# Mutations in a minibinder against a Nitrospirota anti-sigma factor antagonist

The target is an anti-sigma factor antagonist from Nitrospirota.

Target sequence: MKTNLEIRQGAAVVNVSGEINLYTSSHLRETIITLIKKKTAIIVVNMKDVADIDSSGVATFVEALNEMSKYGGKLRFVSVSAKVVKIFNFSKLDRFFEIYTDLEQAVAS

Starting binder sequence: SERAKRAKELYDILAGDIAGFEQGVIDFAKNSSDKDPDYVAKIIQDNLDHIAPHYKTLADLKAQM

All structures are computed and each effect is judged by how a prediction model scores the interface, with nothing measured in the laboratory.

## Step 1: F21Q/P53A

With F21Q/P53A, predicted affinity is much higher than for the starting design, and the variant becomes the current lead. In binder helix 1, Phe21 lies against target Leu22, whereas Gln21 meets target Ser55 and Ser56, plausible neighbors for a polar amide. In helix 2, Ala53 only grazes target Arg29, where the proline rested, but alanine generally suits a helix better. Binder Phe28 also gains target Leu22 and Tyr23, and binder Asp17 hydrogen-bonds to Ser55. Neither mutation can be credited alone.

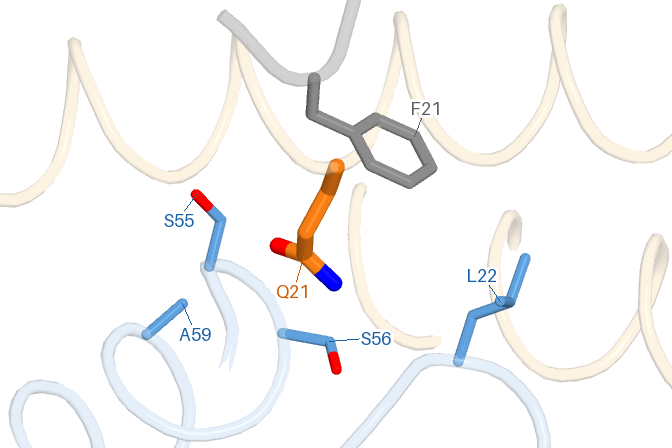
F21Q near target Leu22, Ser55 and Ser56, with the old side chain gray, the new one orange and target residues blue. Here and below, any dashes link polar atoms that lie close in one sampled model; the text follows the consensus of the predictions, so the two can differ.

## Step 2: I43L

I43L leaves predicted affinity about the same and is not kept. In binder helix 2, Ile43 touches target Leu22, and leucine reaches target Tyr23 as well. Meanwhile, binder Asp46 loses its hydrogen bond to target Ser26. Either aliphatic isomer appears to suit this hydrophobic patch.

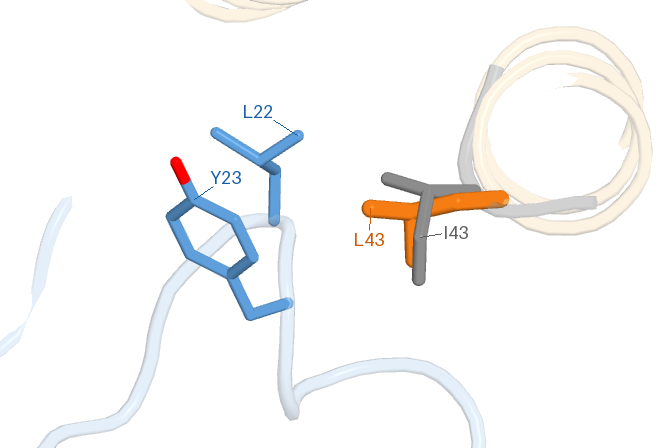
I43L beside target Leu22 and Tyr23.

## Step 3: L10M

The calculation disfavors L10M, so the current lead stands. Both leucine and methionine at this helix 1 position sit against target Leu65 and Phe96, so the contacts do not explain the result. One possibility is that the more flexible methionine costs more to hold in place.

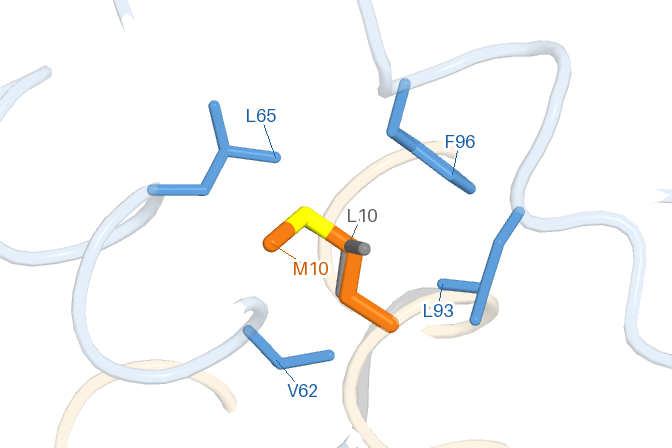
L10M among target Val62, Leu65, Leu93 and Phe96.

## Step 4: L14I/I43A

L14I/I43A is far inferior by the score and is dropped. In binder helix 1, Leu14 spans target Ala59 and Val62, but isoleucine retains only Val62. Shortening binder Ile43 to alanine removes its contact with target Leu22. Binder Phe28 also leaves Leu22, and binder Asp17 loses target Val58 and its hydrogen bond to Ser55. Both mutations thin the hydrophobic packing, and either could be responsible.

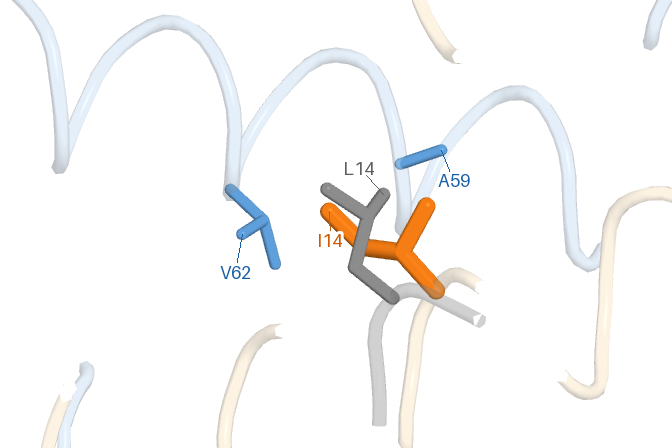
L14I opposite target Ala59 and Val62.

## Step 5: E2P/H54L

E2P/H54L gives higher predicted affinity, and both mutations enter the current lead. Binder position 2, at the start of helix 1, has no lasting target contact in either form. In helix 2, Leu54 keeps the histidine's packing against target Ala59 and Glu63 but cannot hydrogen-bond to Glu63. Binder His50 takes over that bond and gains target Thr60, while binder Asp17 parts from target Ser55. Leucine may cover the nonpolar Ala59 better, although its effect is not separated from that of the proline.

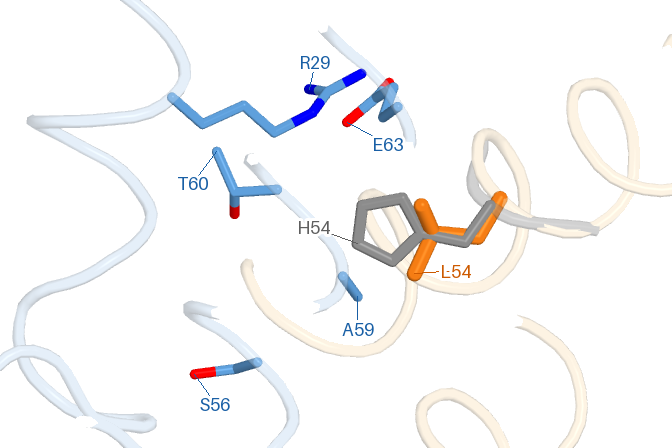
H54L with target Ala59, Thr60 and Glu63.

## Step 6: L14W/F28Y

Predicted affinity is much lower for L14W/F28Y, which is discarded. In the current lead, binder Leu14 fits against target Ala59 and Val62, and binder Phe28, farther along helix 1, against target Leu22 and Tyr23. The variant cannot be placed reliably, so its contacts are unknown. Tryptophan may be too bulky so close to the target helix, but the added tyrosine hydroxyl could also interfere.

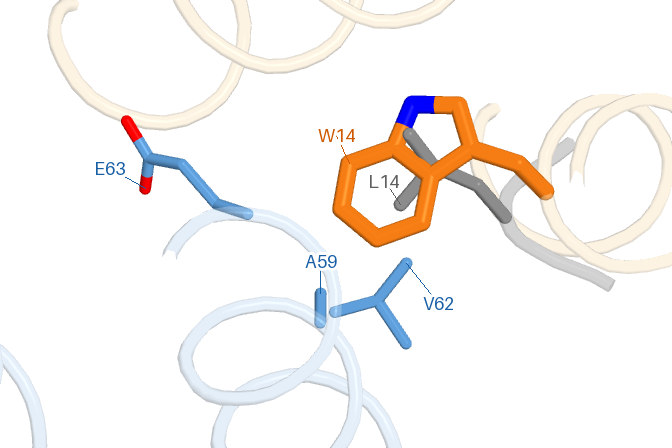
L14W near target Ala59, Val62 and Glu63.

## Step 7: Q21L

Q21L is level with the current lead by the score, so glutamine stays. Both side chains touch target Ser56, and binder Asp17 regains contact with target Ser55. Because a nonpolar residue does as well, the amide of binder Gln21 seems unnecessary, which weakens a purely polar explanation for step 1.

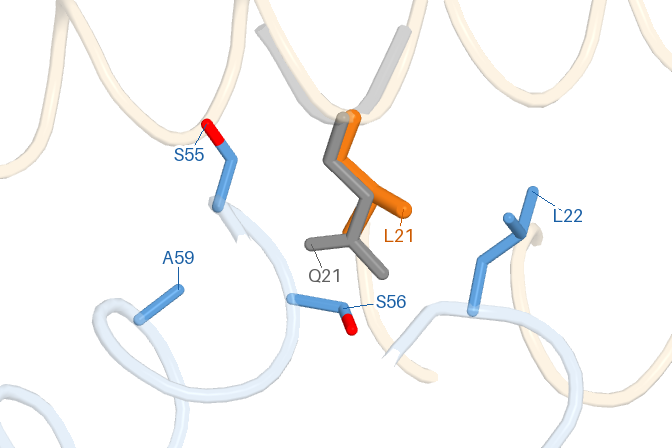
Q21L beside target Ser55 and Ser56.

## Step 8: L61F

The calculation is indifferent to L61F, and it is not adopted. Near the end of binder helix 2, Leu61 rests on target Asn66, and the larger phenylalanine extends to target Val62 too. The hydrogen bond to Asn66 passes from binder Gln64 to binder Asp60. There appears to be room for a ring here, but no net benefit.

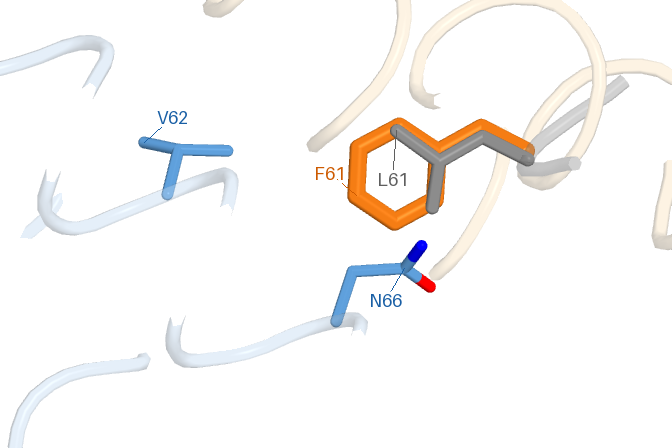
L61F next to target Val62 and Asn66.

## Step 9: R6F/E9V

R6F/E9V has lower predicted affinity and is set aside. Early in binder helix 1, Arg6 and Glu9 both lie against target Phe96, and Glu9 forms a salt bridge with target Arg95. Phenylalanine adds target Leu65 and Ser69, but valine cannot make the salt bridge. Binder Leu10 and Ile13 also shift away from Phe96 toward other partners. The lost charge pair and the rearranged packing are both possible causes.

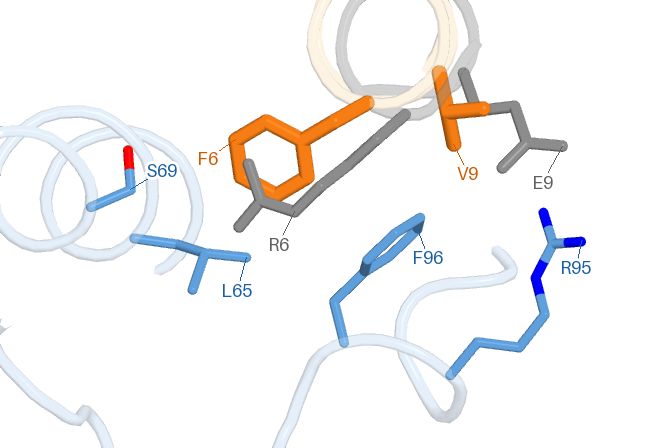
R6F/E9V with target Leu65, Ser69, Arg95 and Phe96.

## Step 10: L14V

L14V is strongly disfavored by the calculation, and leucine is retained. Like isoleucine in step 4, valine keeps target Val62 and loses target Ala59. Binder Leu10 and Ile13 also lose target Leu65 and Lys92, respectively. This single mutation isolates the importance of binder position 14, and suggests that a side chain branched next to the backbone cannot fill the space that leucine does.

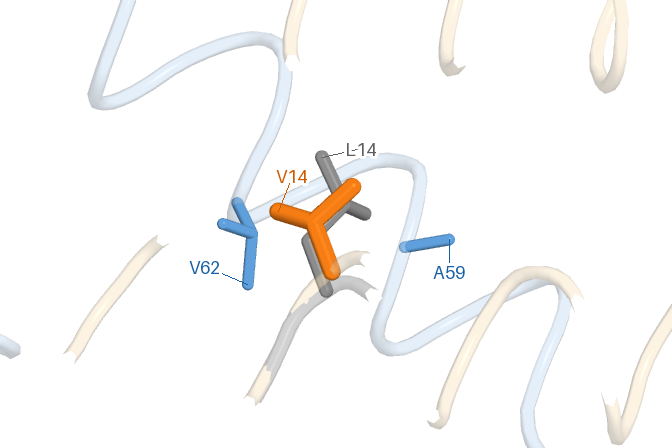
L14V facing target Ala59 and Val62.

## Step 11: N47S/H50D

By the score, N47S/H50D is inferior to the current lead and is not kept. In binder helix 2, Asn47 hydrogen-bonds to the backbone of target Leu22, which the shorter serine hardly reaches. Binder Asp50 gains a salt bridge to target Arg29 and a hydrogen bond to target Ser26, but gives up the histidine's contact with target Thr60 and bond to Glu63. The new charge pair apparently does not repay the combined losses.

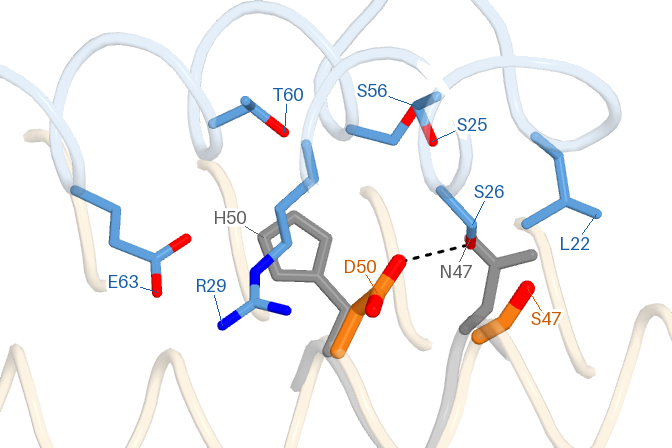
N47S/H50D among target Leu22, Ser26, Arg29, Thr60 and Glu63.

## Step 12: D60E/L61Y

D60E/L61Y lowers predicted affinity sharply and is rejected. In the current lead, binder Asp60 pairs with target Lys70 while lying near the like-charged target Glu67, and binder Leu61 touches target Asn66. No trustworthy arrangement emerges for the variant, leaving no contacts to explain the drop. Since phenylalanine is tolerated at position 61, the tyrosine hydroxyl or the longer acid is a likelier cause than the ring itself.

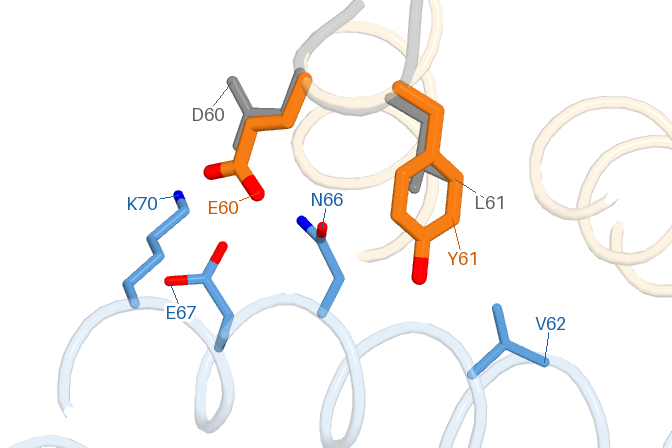
D60E/L61Y laid onto the earlier design's pose, near target Val62, Asn66, Glu67 and Lys70.

## Step 13: R6F

R6F on its own is disfavored by the calculation, so arginine remains. Either side chain contacts target Phe96, and the ring's additional contacts from step 9 do not recur. Other binder residues only gain interactions, including Leu10 with target Val62, so the contacts do not account for the decline. The result does suggest that the lost salt bridge need not be the whole explanation for step 9.

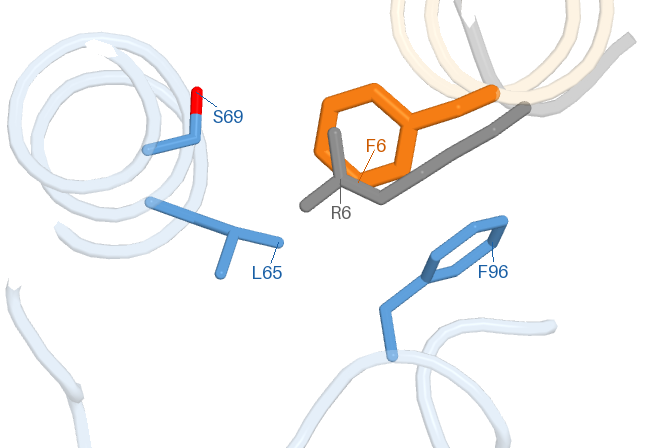
R6F near target Leu65, Ser69 and Phe96.

## Step 14: E9W/H50Y

E9W/H50Y proves far inferior by the score and is dropped. Binder Trp9 lies against target Lys92, Arg95 and Phe96 but lacks the glutamate's salt bridge. Binder Tyr50 hydrogen-bonds to target Thr60 and the Ser56 backbone in place of Glu63. Meanwhile, binder Ile13 loses Lys92 and Phe96. The large aromatics find new partners, but seemingly displace more useful interactions, and their separate effects are unresolved.

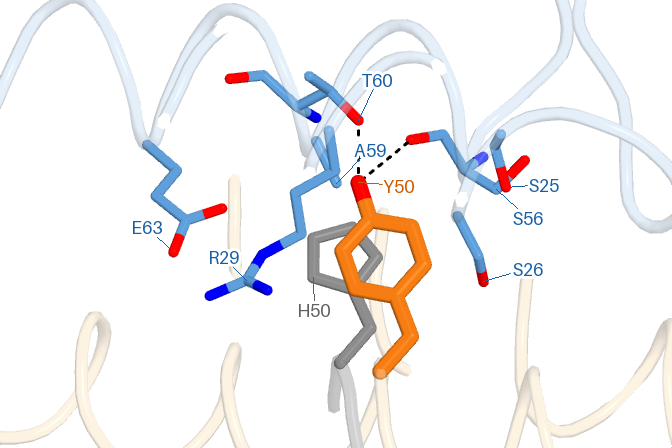
H50Y with target Ser25, Arg29, Ser56, Thr60 and Glu63.

## Step 15: Q21E/G24S

Predicted affinity is essentially unchanged by Q21E/G24S, and the current lead stands. In binder helix 1, Glu21 contacts target Ser56 as glutamine does, while position 24 only brushes target Leu22 as either glycine or serine. Position 21 thus appears to accept amide, aliphatic and acidic side chains alike.

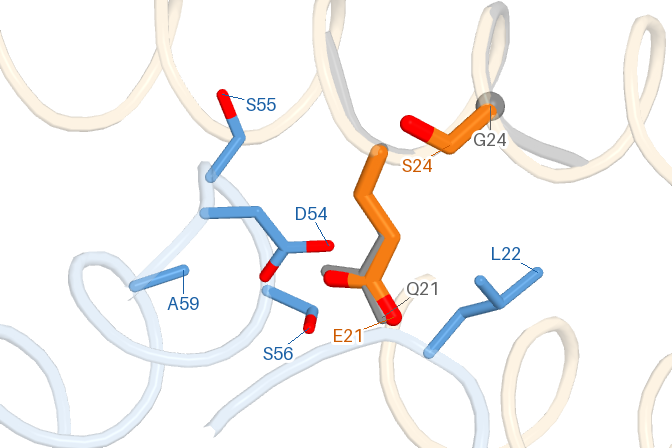
Q21E/G24S near target Leu22, Asp54, Ser55 and Ser56.

## Step 16: D17I/I43H

For D17I/I43H, predicted affinity is lower, and neither mutation is kept. In binder helix 1, Asp17 lies against target Val58 and Ala59. Isoleucine adds target Ser55, but the neighboring binder Leu14 loses Ala59. Binder Ile43 touches target Leu22 and Tyr23 in the current lead, whereas the more polar histidine keeps only Tyr23. Either loss of nonpolar packing could outweigh the gain.

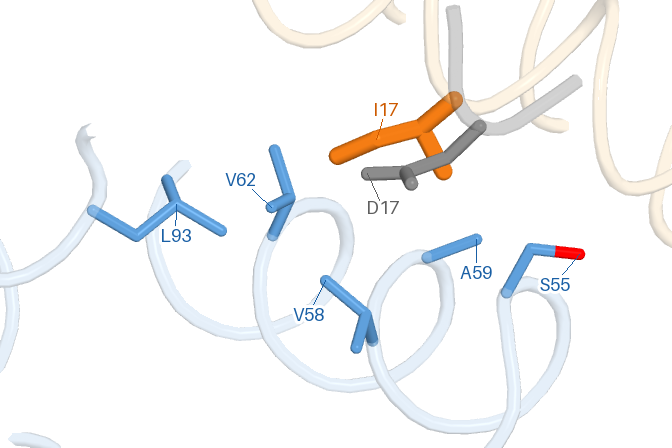
D17I beside target Ser55, Val58 and Ala59.

## Step 17: L10M/T57Y

The calculation strongly disfavors L10M/T57Y, which is discarded. Binder Met10 keeps target Phe96 but loses target Leu65. In helix 2, Tyr57 exchanges the threonine's contact with target Asn66 for Glu63 and Glu67, hydrogen-bonding to the latter. Binder Leu14 and Leu54 both come off target Ala59, perhaps because the tyrosine props the helices away. L10M is already unfavorable in step 3, so T57Y cannot take all the blame.

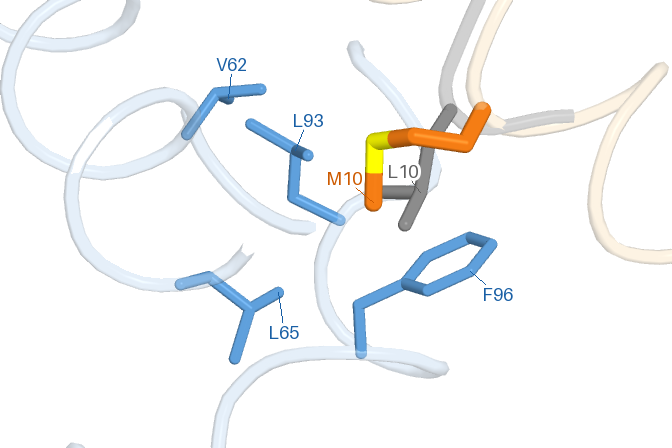
L10M with target Val62, Leu65, Leu93 and Phe96.

## Step 18: D17L

D17L is superior by the score and joins the current lead. Binder Leu17 keeps the aspartate's contacts with target Val58 and Ala59 and adds target Ser55, with no change elsewhere. A nonpolar side chain probably suits this surface because it avoids partly burying a charge. Isoleucine reaches the same residues in step 16, but that variant also carries I43H and loses the contact between binder Leu14 and Ala59.

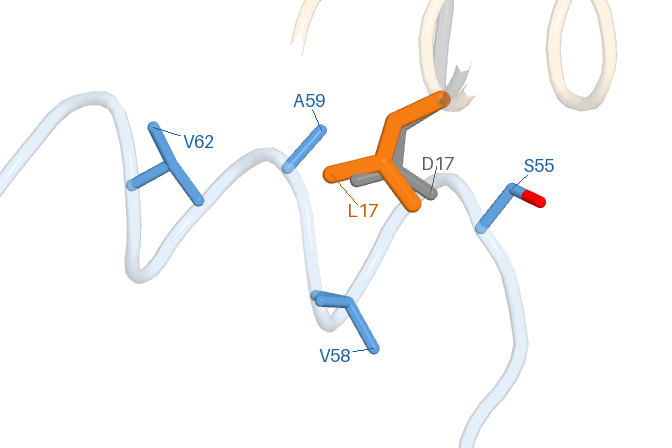
D17L against target Ser55, Val58, Ala59 and Val62.

## Step 19: D46N

D46N makes little difference to predicted affinity, and aspartate stays. Both side chains at this helix 2 position rest on target Ser26. They are similar in size and shape, so the result suggests that the negative charge contributes little here.

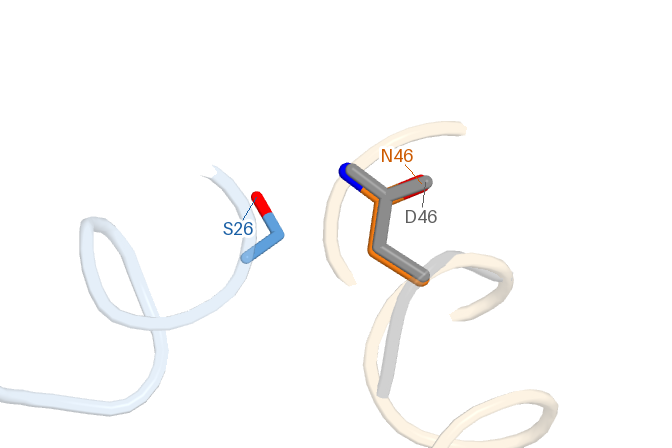
D46N next to target Ser26.

## The resulting design: E2P/D17L/F21Q/P53A/H54L

The best design overall is the lead from step 18. Its predicted affinity is much higher than that of the starting design, and its interface is modelled with confidence.

Final binder sequence: SPRAKRAKELYDILAGLIAGQEQGVIDFAKNSSDKDPDYVAKIIQDNLDHIAALYKTLADLKAQM

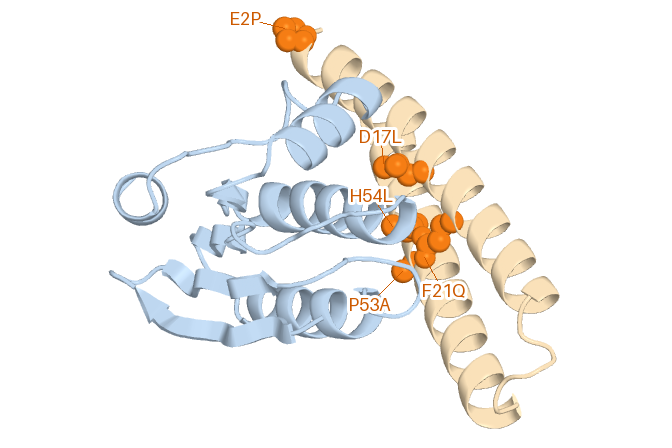
The whole final complex, with the target pale blue, the binder pale orange and the side chains that differ from the start as orange spheres.

## What the target wants from a binder

The predictions favor an aliphatic stripe along binder helix 1. Leu10 and Ile13 gather around target Phe96, Leu14 spans target Ala59 and Val62, and Leu17 covers target Val58 and Ala59, with Leu54 joining from helix 2. Shape matters as well as hydrophobicity. Leucine is preferred to methionine at binder position 10, and every variant that replaces Leu14 fares much worse, although only valine is tested alone.

Around this core, the favored designs keep specific polar pairs: binder Glu9 with target Arg95, binder Asn47 with the target Leu22 backbone, binder His50 with target Glu63, and binder Asp60 with target Lys70. Their value is inferred from double mutations only. These designs also retain binder Arg6 beside target Phe96, and the nonpolar binder Phe28 and Ile43 against target Tyr23. There is more freedom at binder positions 21 and 46, and position 61 accepts leucine or phenylalanine.

The calculations argue against shorter, beta-branched or very bulky residues at binder position 14, and against exchanging polar residues at the rim for large aromatics, even where the rings add contacts.